# Minibinder replacements against a Gallaecimonas phosphatase-like domain

The target is the beta-lactamase hydrolase-like protein phosphatase-like domain-containing protein from Gallaecimonas.

Target sequence, possibly a single domain of the protein: MSLPVSACHQFSDTLYCAGQPSAAELAACRDQGVKTVINLTLSKEQPFDEAAEAKALGLGYHHLPIAGPLDMNPANCQALKALLAEAQGPVLLHCGTANRAGGMLAALAYHCDGQPLDQALALGRKGGLTQLEGAVRQCLCGGE

Starting binder, 93 residues: NPNMIVSARTRKRIVKKLEAILKAIKDKPGAPFIDLRETIRLYIHLIRQGKKTKAQVRELIEDLINNVRTFFDKFPEDKRDILAVLEEILKLL

Every structure and every effect on binding described here comes from computation, not from an experiment.

Mutant 1. H45F: no predicted change in binding. H45, on the binder's second helix, rests against L70 of the target, and phenylalanine does the same. A nonpolar ring is a natural partner for leucine, but histidine apparently covers this spot about as well. The starting design remains the incumbent, the best design so far and the one on which the next mutant is built.

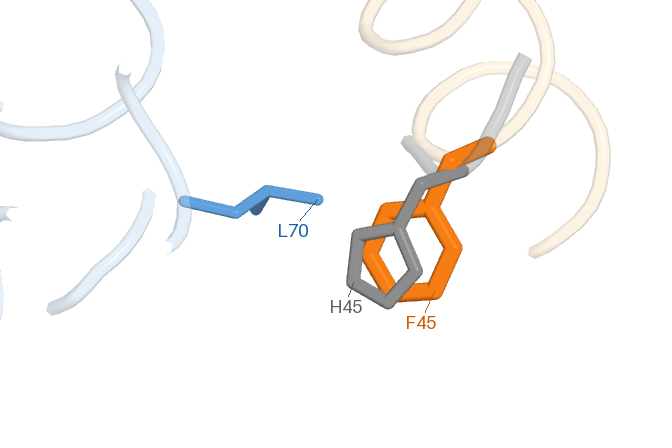
H45F beside target L70, with the old side chain in gray, the new one in orange and the target residue in blue. Throughout, dashed lines are the polar contacts of just the one model drawn; the description keeps to bonds found in a majority of the models.

Mutant 2. With P32K applied, binding to the target is predicted to be maintained. This helix 2 residue hydrogen-bonds to target Q131 through its backbone, so lysine can keep the bond. Elsewhere, binder E38 gains contact with target A67 and G68, while the hydrogen bonds from binder D35 to target N99 and from binder N67 to the Q131 backbone disappear. The gains and losses may offset each other, and the incumbent keeps P32.

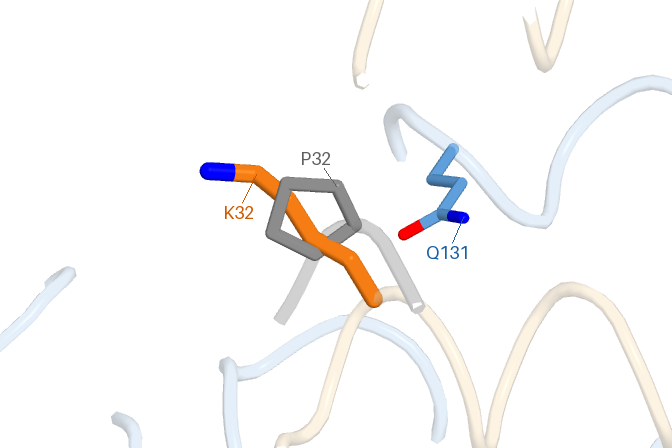
P32K, shown with target Q131.

Mutant 3. For T10S, the model expects binding to hold. Position 10 lies on binder helix 1, and neither threonine nor serine makes lasting contact with the target there. Removing one methyl group away from the interface probably changes little that the target could sense. The replacement is not carried forward.

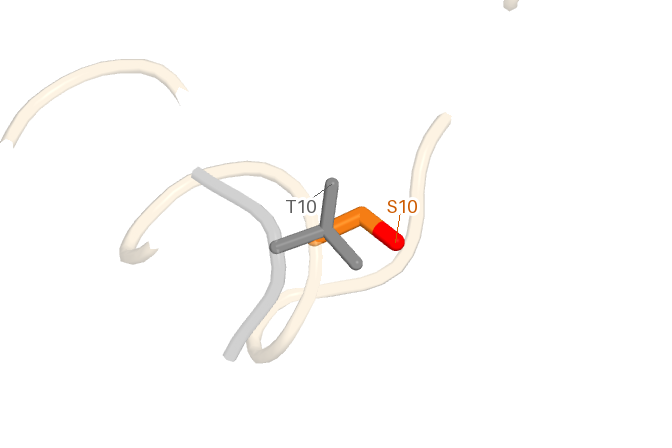
T10S, with no target residue near enough to be drawn.

Mutant 4. Bottom line on T39M: poorer predicted binding. T39, on helix 2, sits against target A135. Methionine keeps that contact, and binder D35 even adds packing against target T97, so no lost interaction accounts for the decline. One possibility is that the two helices approach closely here and accommodate a short side chain more easily than a long, flexible one. T39 stays.

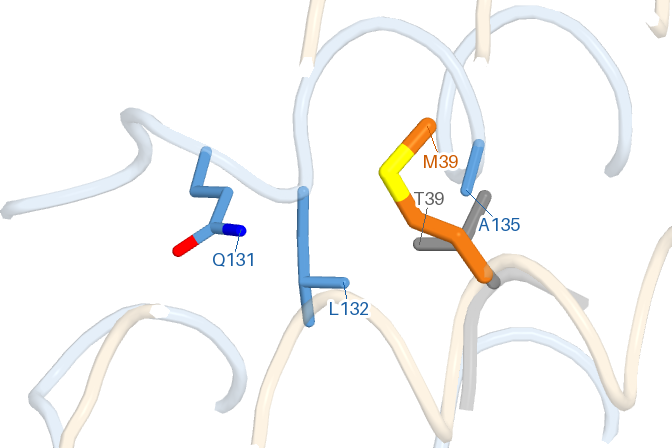
T39M, shown with target Q131, L132 and A135.

Mutant 5. Y43F: a much worse binder, by prediction. Y43, on helix 2, lies against target A135 and Q138 and hydrogen-bonds to the backbone of target G134 and A135. Phenylalanine preserves the packing but has no hydroxyl to make those bonds. Binder A31 and D35 also lose interactions with target T97, and binder L42 loses touch with target C139. A new hydrogen bond from binder D63 to target Q138 does not compensate. The hydroxyl appears to anchor the ring to the target helix, and the incumbent retains it.

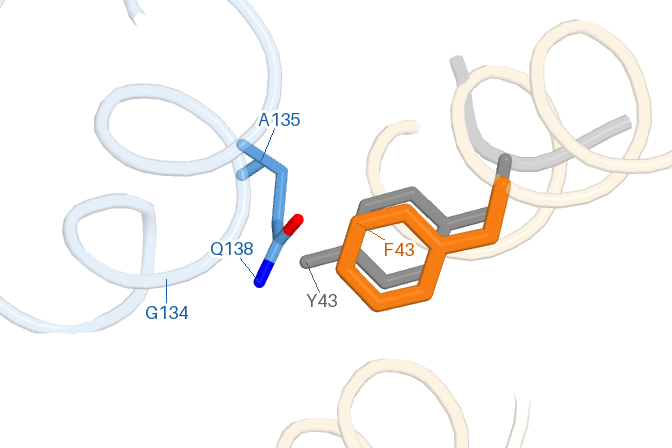
Y43F, shown with target G134, A135 and Q138.

Mutant 6. With L60A applied, modelled binding to the target is reduced. L60 reaches from helix 3 to target Q138, which alanine only grazes. Binder Y43 also loses its hydrogen bonds to the target backbone at G134 and A135, although it is still a tyrosine. This suggests that the bulk of L60 both covers Q138 and helps hold Y43 in position. The replacement is dropped.

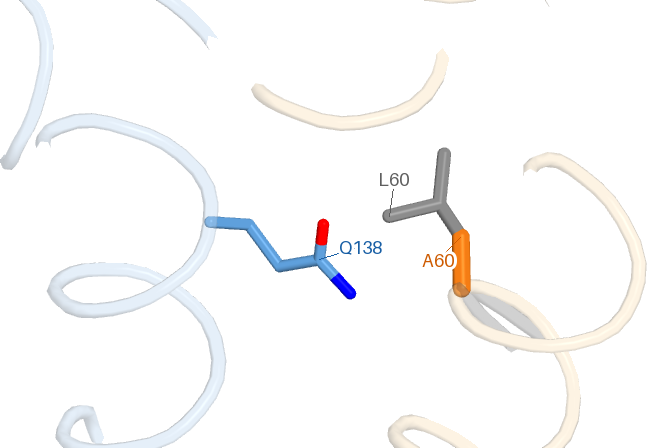
L60A, shown with target Q138.

Mutant 7. For I34D, the model expects binding to rise. Neither side chain at this helix 2 position has a persistent target partner, so the contacts do not explain the gain. Aspartate may suit a solvent-facing site better than isoleucine does, and a negative charge is often favorable near the beginning of a helix, but both ideas are conjecture. This mutant becomes the incumbent, and D34 is carried forward.

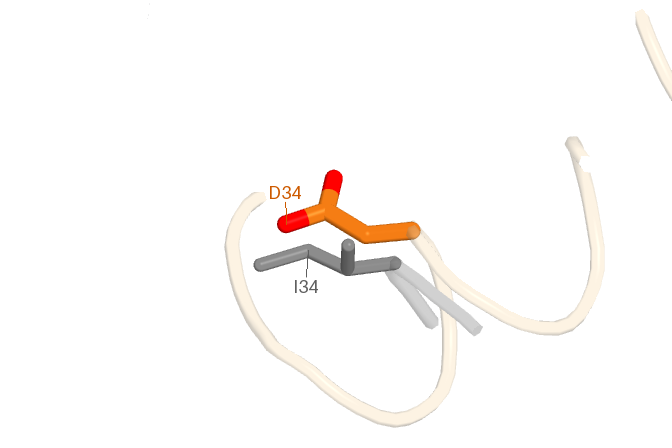
I34D, with no target residue near enough to be drawn.

Mutant 8. Bottom line on L42W: poorer binding in the model. In the incumbent, L42 on helix 2 touches target L70, A135 and C139. Tryptophan keeps these partners, adds target P69 and forms a hydrogen bond to the A135 backbone. A large ring might seem well suited to such a nonpolar patch, but its bulk may keep the rest of the helix from seating comfortably. The extra contacts bring no net benefit, and the incumbent stands.

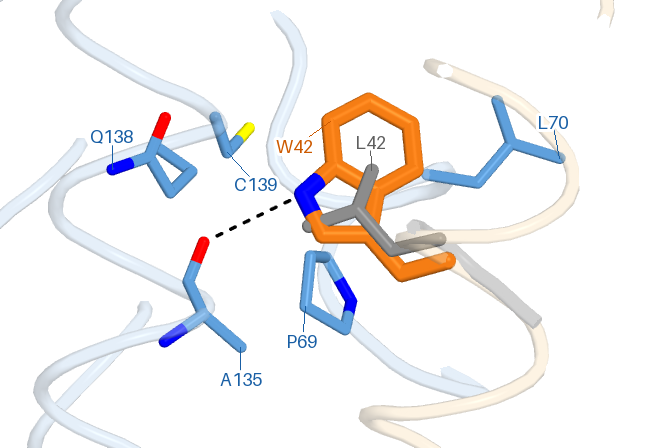
L42W, shown with target P69, L70, A135, Q138 and C139.

Mutant 9. P32W: a worse binder, as computed. Tryptophan retains the backbone hydrogen bond to target Q131 and adds packing against target T97 and Q131. Meanwhile, binder N67 loses its bond to the Q131 backbone. That bond also vanishes in P32K with no net penalty, so its loss is unlikely to be the whole explanation. The rigid ring may crowd these target loops in a way that flexible lysine avoids. P32 stays.

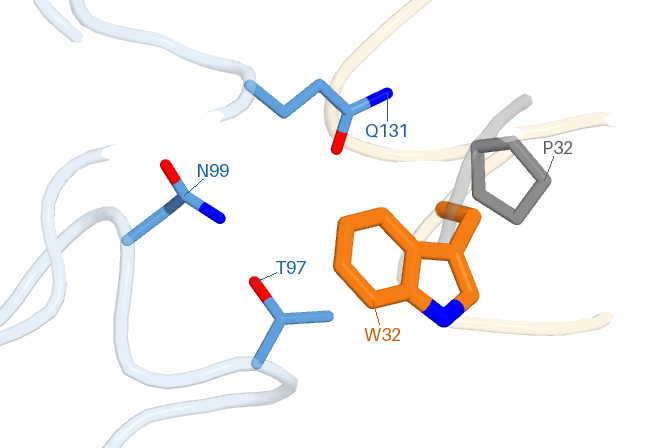
P32W, shown with target T97, N99 and Q131.

Mutant 10. With A31L applied, binding to the target is expected to be reduced. A31, on helix 2, meets target T97, and leucine meets the same residue without finding another partner. The contacts give no clear cause, though a larger hydrophobic group may fit poorly beside a partly polar loop residue that a methyl already reaches. The incumbent keeps alanine.

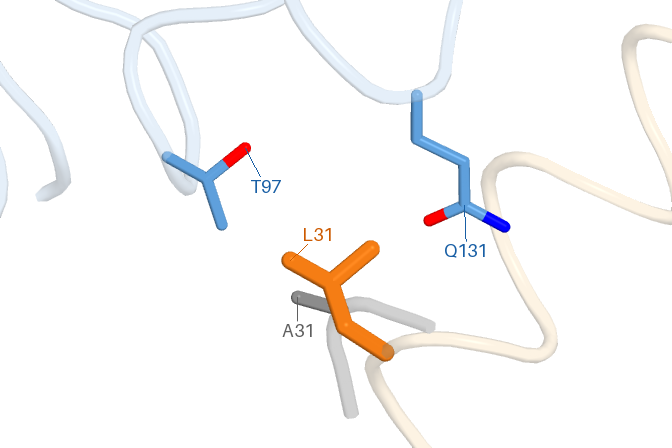
A31L, shown with target T97 and Q131.

Mutant 11. For L46A, the model expects binding to fall sharply. L46, on helix 2, only brushes target Q138, and alanine has no stable contact with the target. So faint an interaction hardly explains so large a loss. L46 lies one helical turn from binder Y43, and it may support that residue or the binder's own packing beneath the interface. The replacement is not kept.

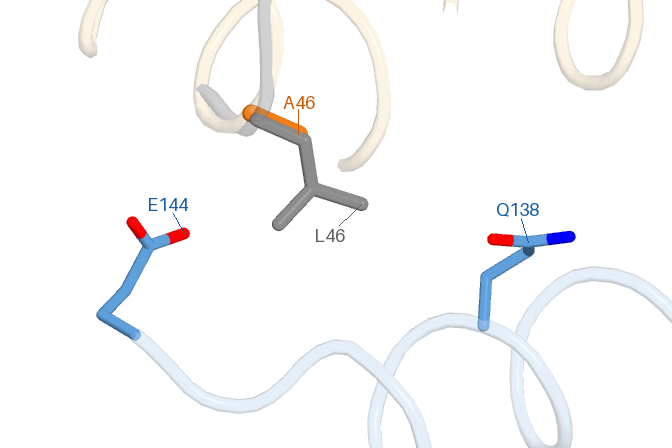
L46A, shown with target Q138 and E144.

Mutant 12. Bottom line on N67L: much poorer predicted binding. N67, on binder helix 3, nestles against target Q131 and hydrogen-bonds to both its backbone and its side chain. Leucine is similar in size but has no amide to make these bonds, and it scarcely reaches Q131. The backbone bond from binder P32 to Q131 also goes, as does the contact of binder D63 with target G134. The asparagine seems to help organize this part of the interface, and it stays.

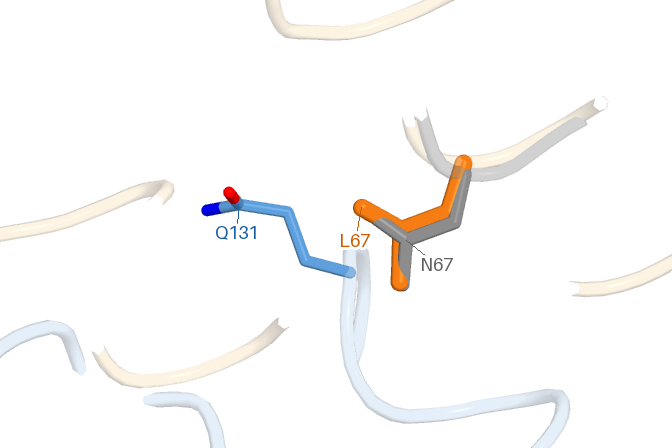
N67L, shown with target Q131.

Mutant 13. D35S: a worse binder in the prediction. In the incumbent, D35 on helix 2 hydrogen-bonds to target N99 and lies against target Q131 and L132. Serine keeps the packing but bonds to Q131 instead. It is probably too short to reach N99, and another bond to Q131, already engaged by binder P32 and N67, seems a poor substitute for a link to a separate part of the target. D35 is retained.

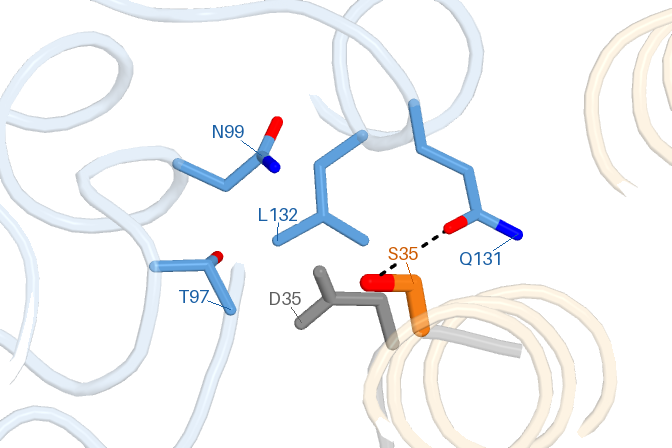
D35S, shown with target T97, N99, Q131 and L132.

Mutant 14. With Y43F applied again, now on the incumbent carrying D34, predicted binding is greatly reduced. The ring still rests on target A135 and Q138, but the hydrogen bonds to the target backbone at G134 and A135 are gone. This time the accompanying loss is the contact between binder D63 and target G134. The secondary changes differ from those in mutant 5 while the penalty stays large, which points to the hydroxyl as the common cause. Y43 stays.

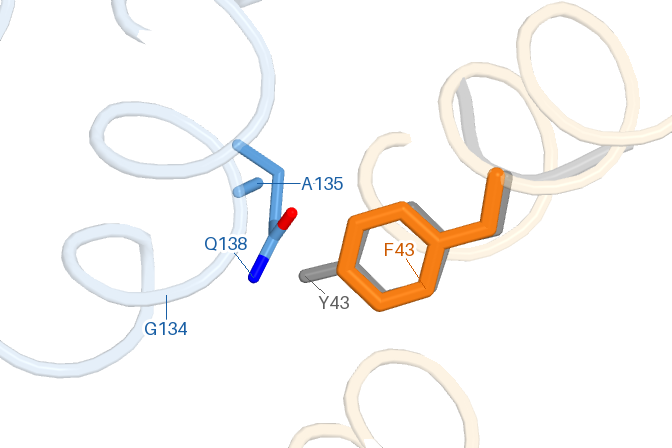
Y43F in the binder carrying D34, shown with target G134, A135 and Q138.

Mutant 15. For L46N, the model expects binding to fall. Asparagine, like leucine, makes only glancing contact with target Q138, so the contacts leave the difference unexplained. The penalty is milder than that of L46A. A reasonable reading is that both volume and nonpolar character matter here, and that asparagine supplies some of the volume alanine lacks. The incumbent keeps L46.

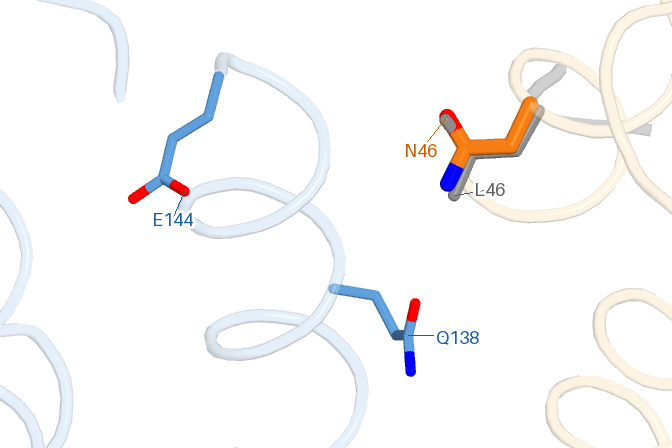
L46N, shown with target Q138 and E144.

Mutant 16. Bottom line on L42A: improved predicted binding. Leucine touches target L70, A135 and C139, whereas alanine keeps only L70. Taken with the decline for L42W, this suggests that space is limited here and that a small side chain lets helix 2 settle more comfortably. Alanine's strong preference for helices may also help. This mutant becomes the incumbent, carrying A42 along with D34.

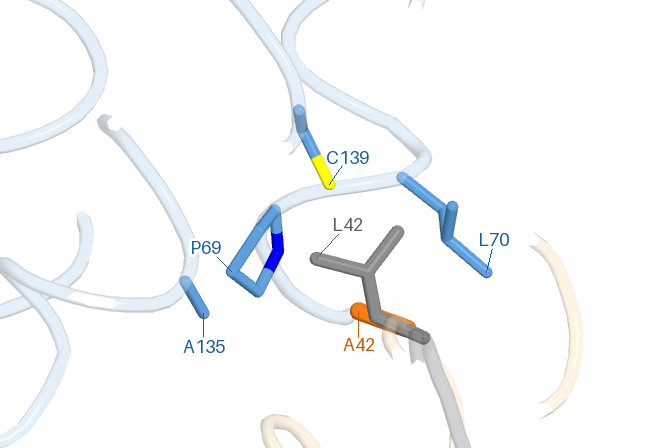
L42A, shown with target P69, L70, A135 and C139.

Mutant 17. L36I: no change expected in binding. Leucine and isoleucine at this helix 2 position both just skim target Q131. The replacement moves a branch point while preserving size and hydrophobicity, a difference that this marginal contact seems to tolerate. The incumbent is unchanged.

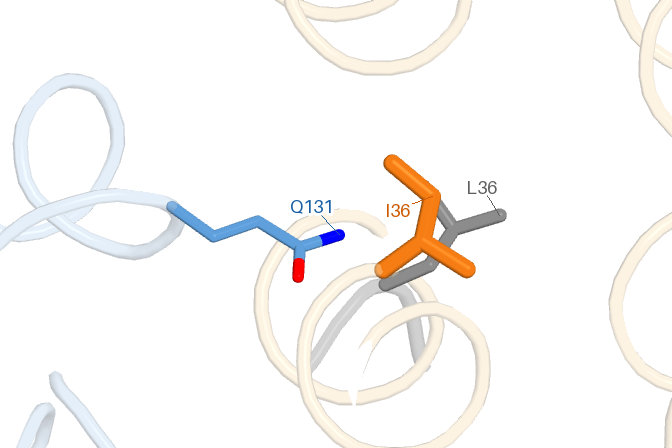
L36I, shown with target Q131.

Mutant 18. With T39W applied, computed binding to the target is severely reduced. Tryptophan gives up threonine's contact with target A135 and lies against target N99, Q131 and L132, and the binder shifts on the target. Binder P32 loses its backbone bond to Q131, and binder D35 loses both its bond to N99 and its packing against Q131. New salt bridges join binder D35 to target R100 and binder E38 to target K44, but binder R41 also comes close to the like charge of K44. As with T39M, the likely problem is too much bulk, here enough to displace the binder. T39 stays.

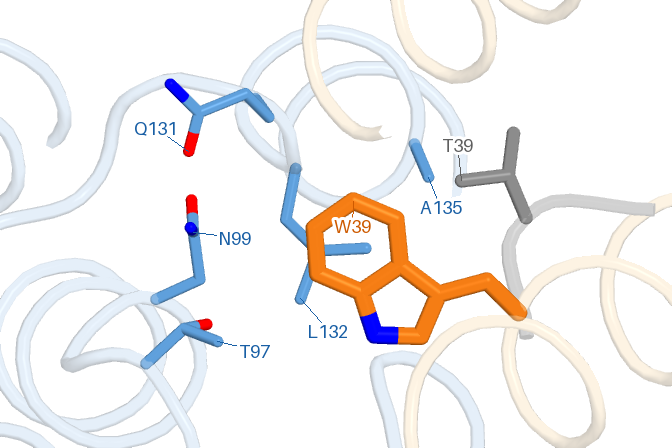
T39W, shown with target T97, N99, Q131, L132 and A135.

Mutant 19. For N67G, the model expects binding to fall. With no side chain, glycine loses the asparagine's hydrogen bonds and packing with target Q131. The decline is smaller than for N67L, although the two are judged against different incumbents. Losing the amide plausibly hurts both, and leucine may add the cost of nonpolar bulk beside a polar loop. The incumbent keeps N67.

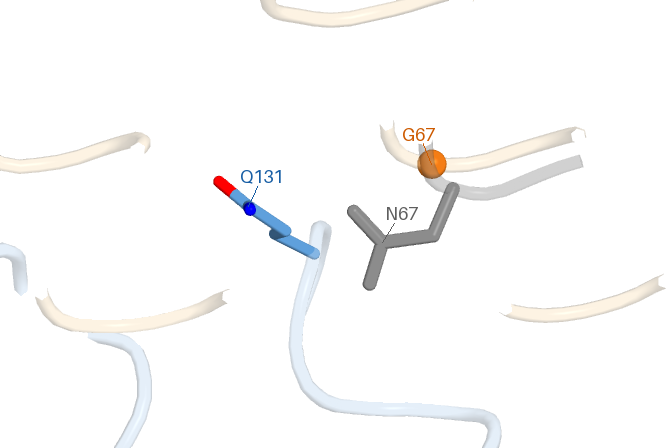
N67G, shown with target Q131.

The best design overall is mutant 16, which carries I34D and L42A. It is predicted to bind far better than the starting design, and its interface is modelled with confidence.

Final binder: NPNMIVSARTRKRIVKKLEAILKAIKDKPGAPFDDLRETIRAYIHLIRQGKKTKAQVRELIEDLINNVRTFFDKFPEDKRDILAVLEEILKLL

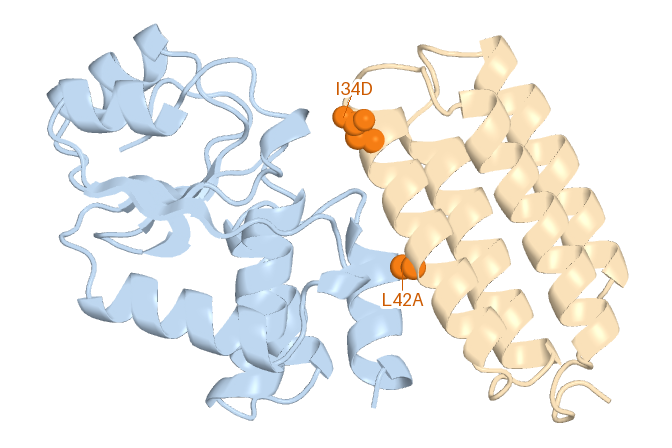
The final complex, with the target in pale blue, the binder in pale orange and the side chains introduced by I34D and L42A as orange spheres.

The predictions favor a binder that lays helices 2 and 3 along the target stretch from T130 to Q138 and secures them with well-placed polar groups. Binder position 43 needs tyrosine, whose hydroxyl reaches the target backbone at G134 and A135. Binder position 67 does best with asparagine, bonded to both the backbone and the side chain of target Q131. At binder position 35, aspartate is preferred to serine, and in the final complex it bonds to target T97 and N99.

Around these anchors, the favored size depends on the site. Binder positions 46 and 60, next to target Q138, call for the nonpolar bulk of leucine. Binder positions 31, 39 and 42 do best with small residues: alanine, threonine and alanine, respectively. Aspartate is favored over isoleucine at binder position 34 despite having no steady target partner, while T10S, P32K, L36I and H45F make little difference. The final interface also pairs binder E38 with target A67 and G68, binder E59 with target Q138, and binder F71 with target T130 and Q131, but no mutant tests their importance.

The predictions argue against removing the binder's Y43 hydroxyl or N67 amide, trimming its L46 or L60, making position 46 polar, or adding bulk as in A31L, P32W, T39M, T39W and L42W. On this target, modelled binding is best when the hydrogen-bonding residues and their neighboring leucines are preserved and the close-fitting positions of helix 2 stay small.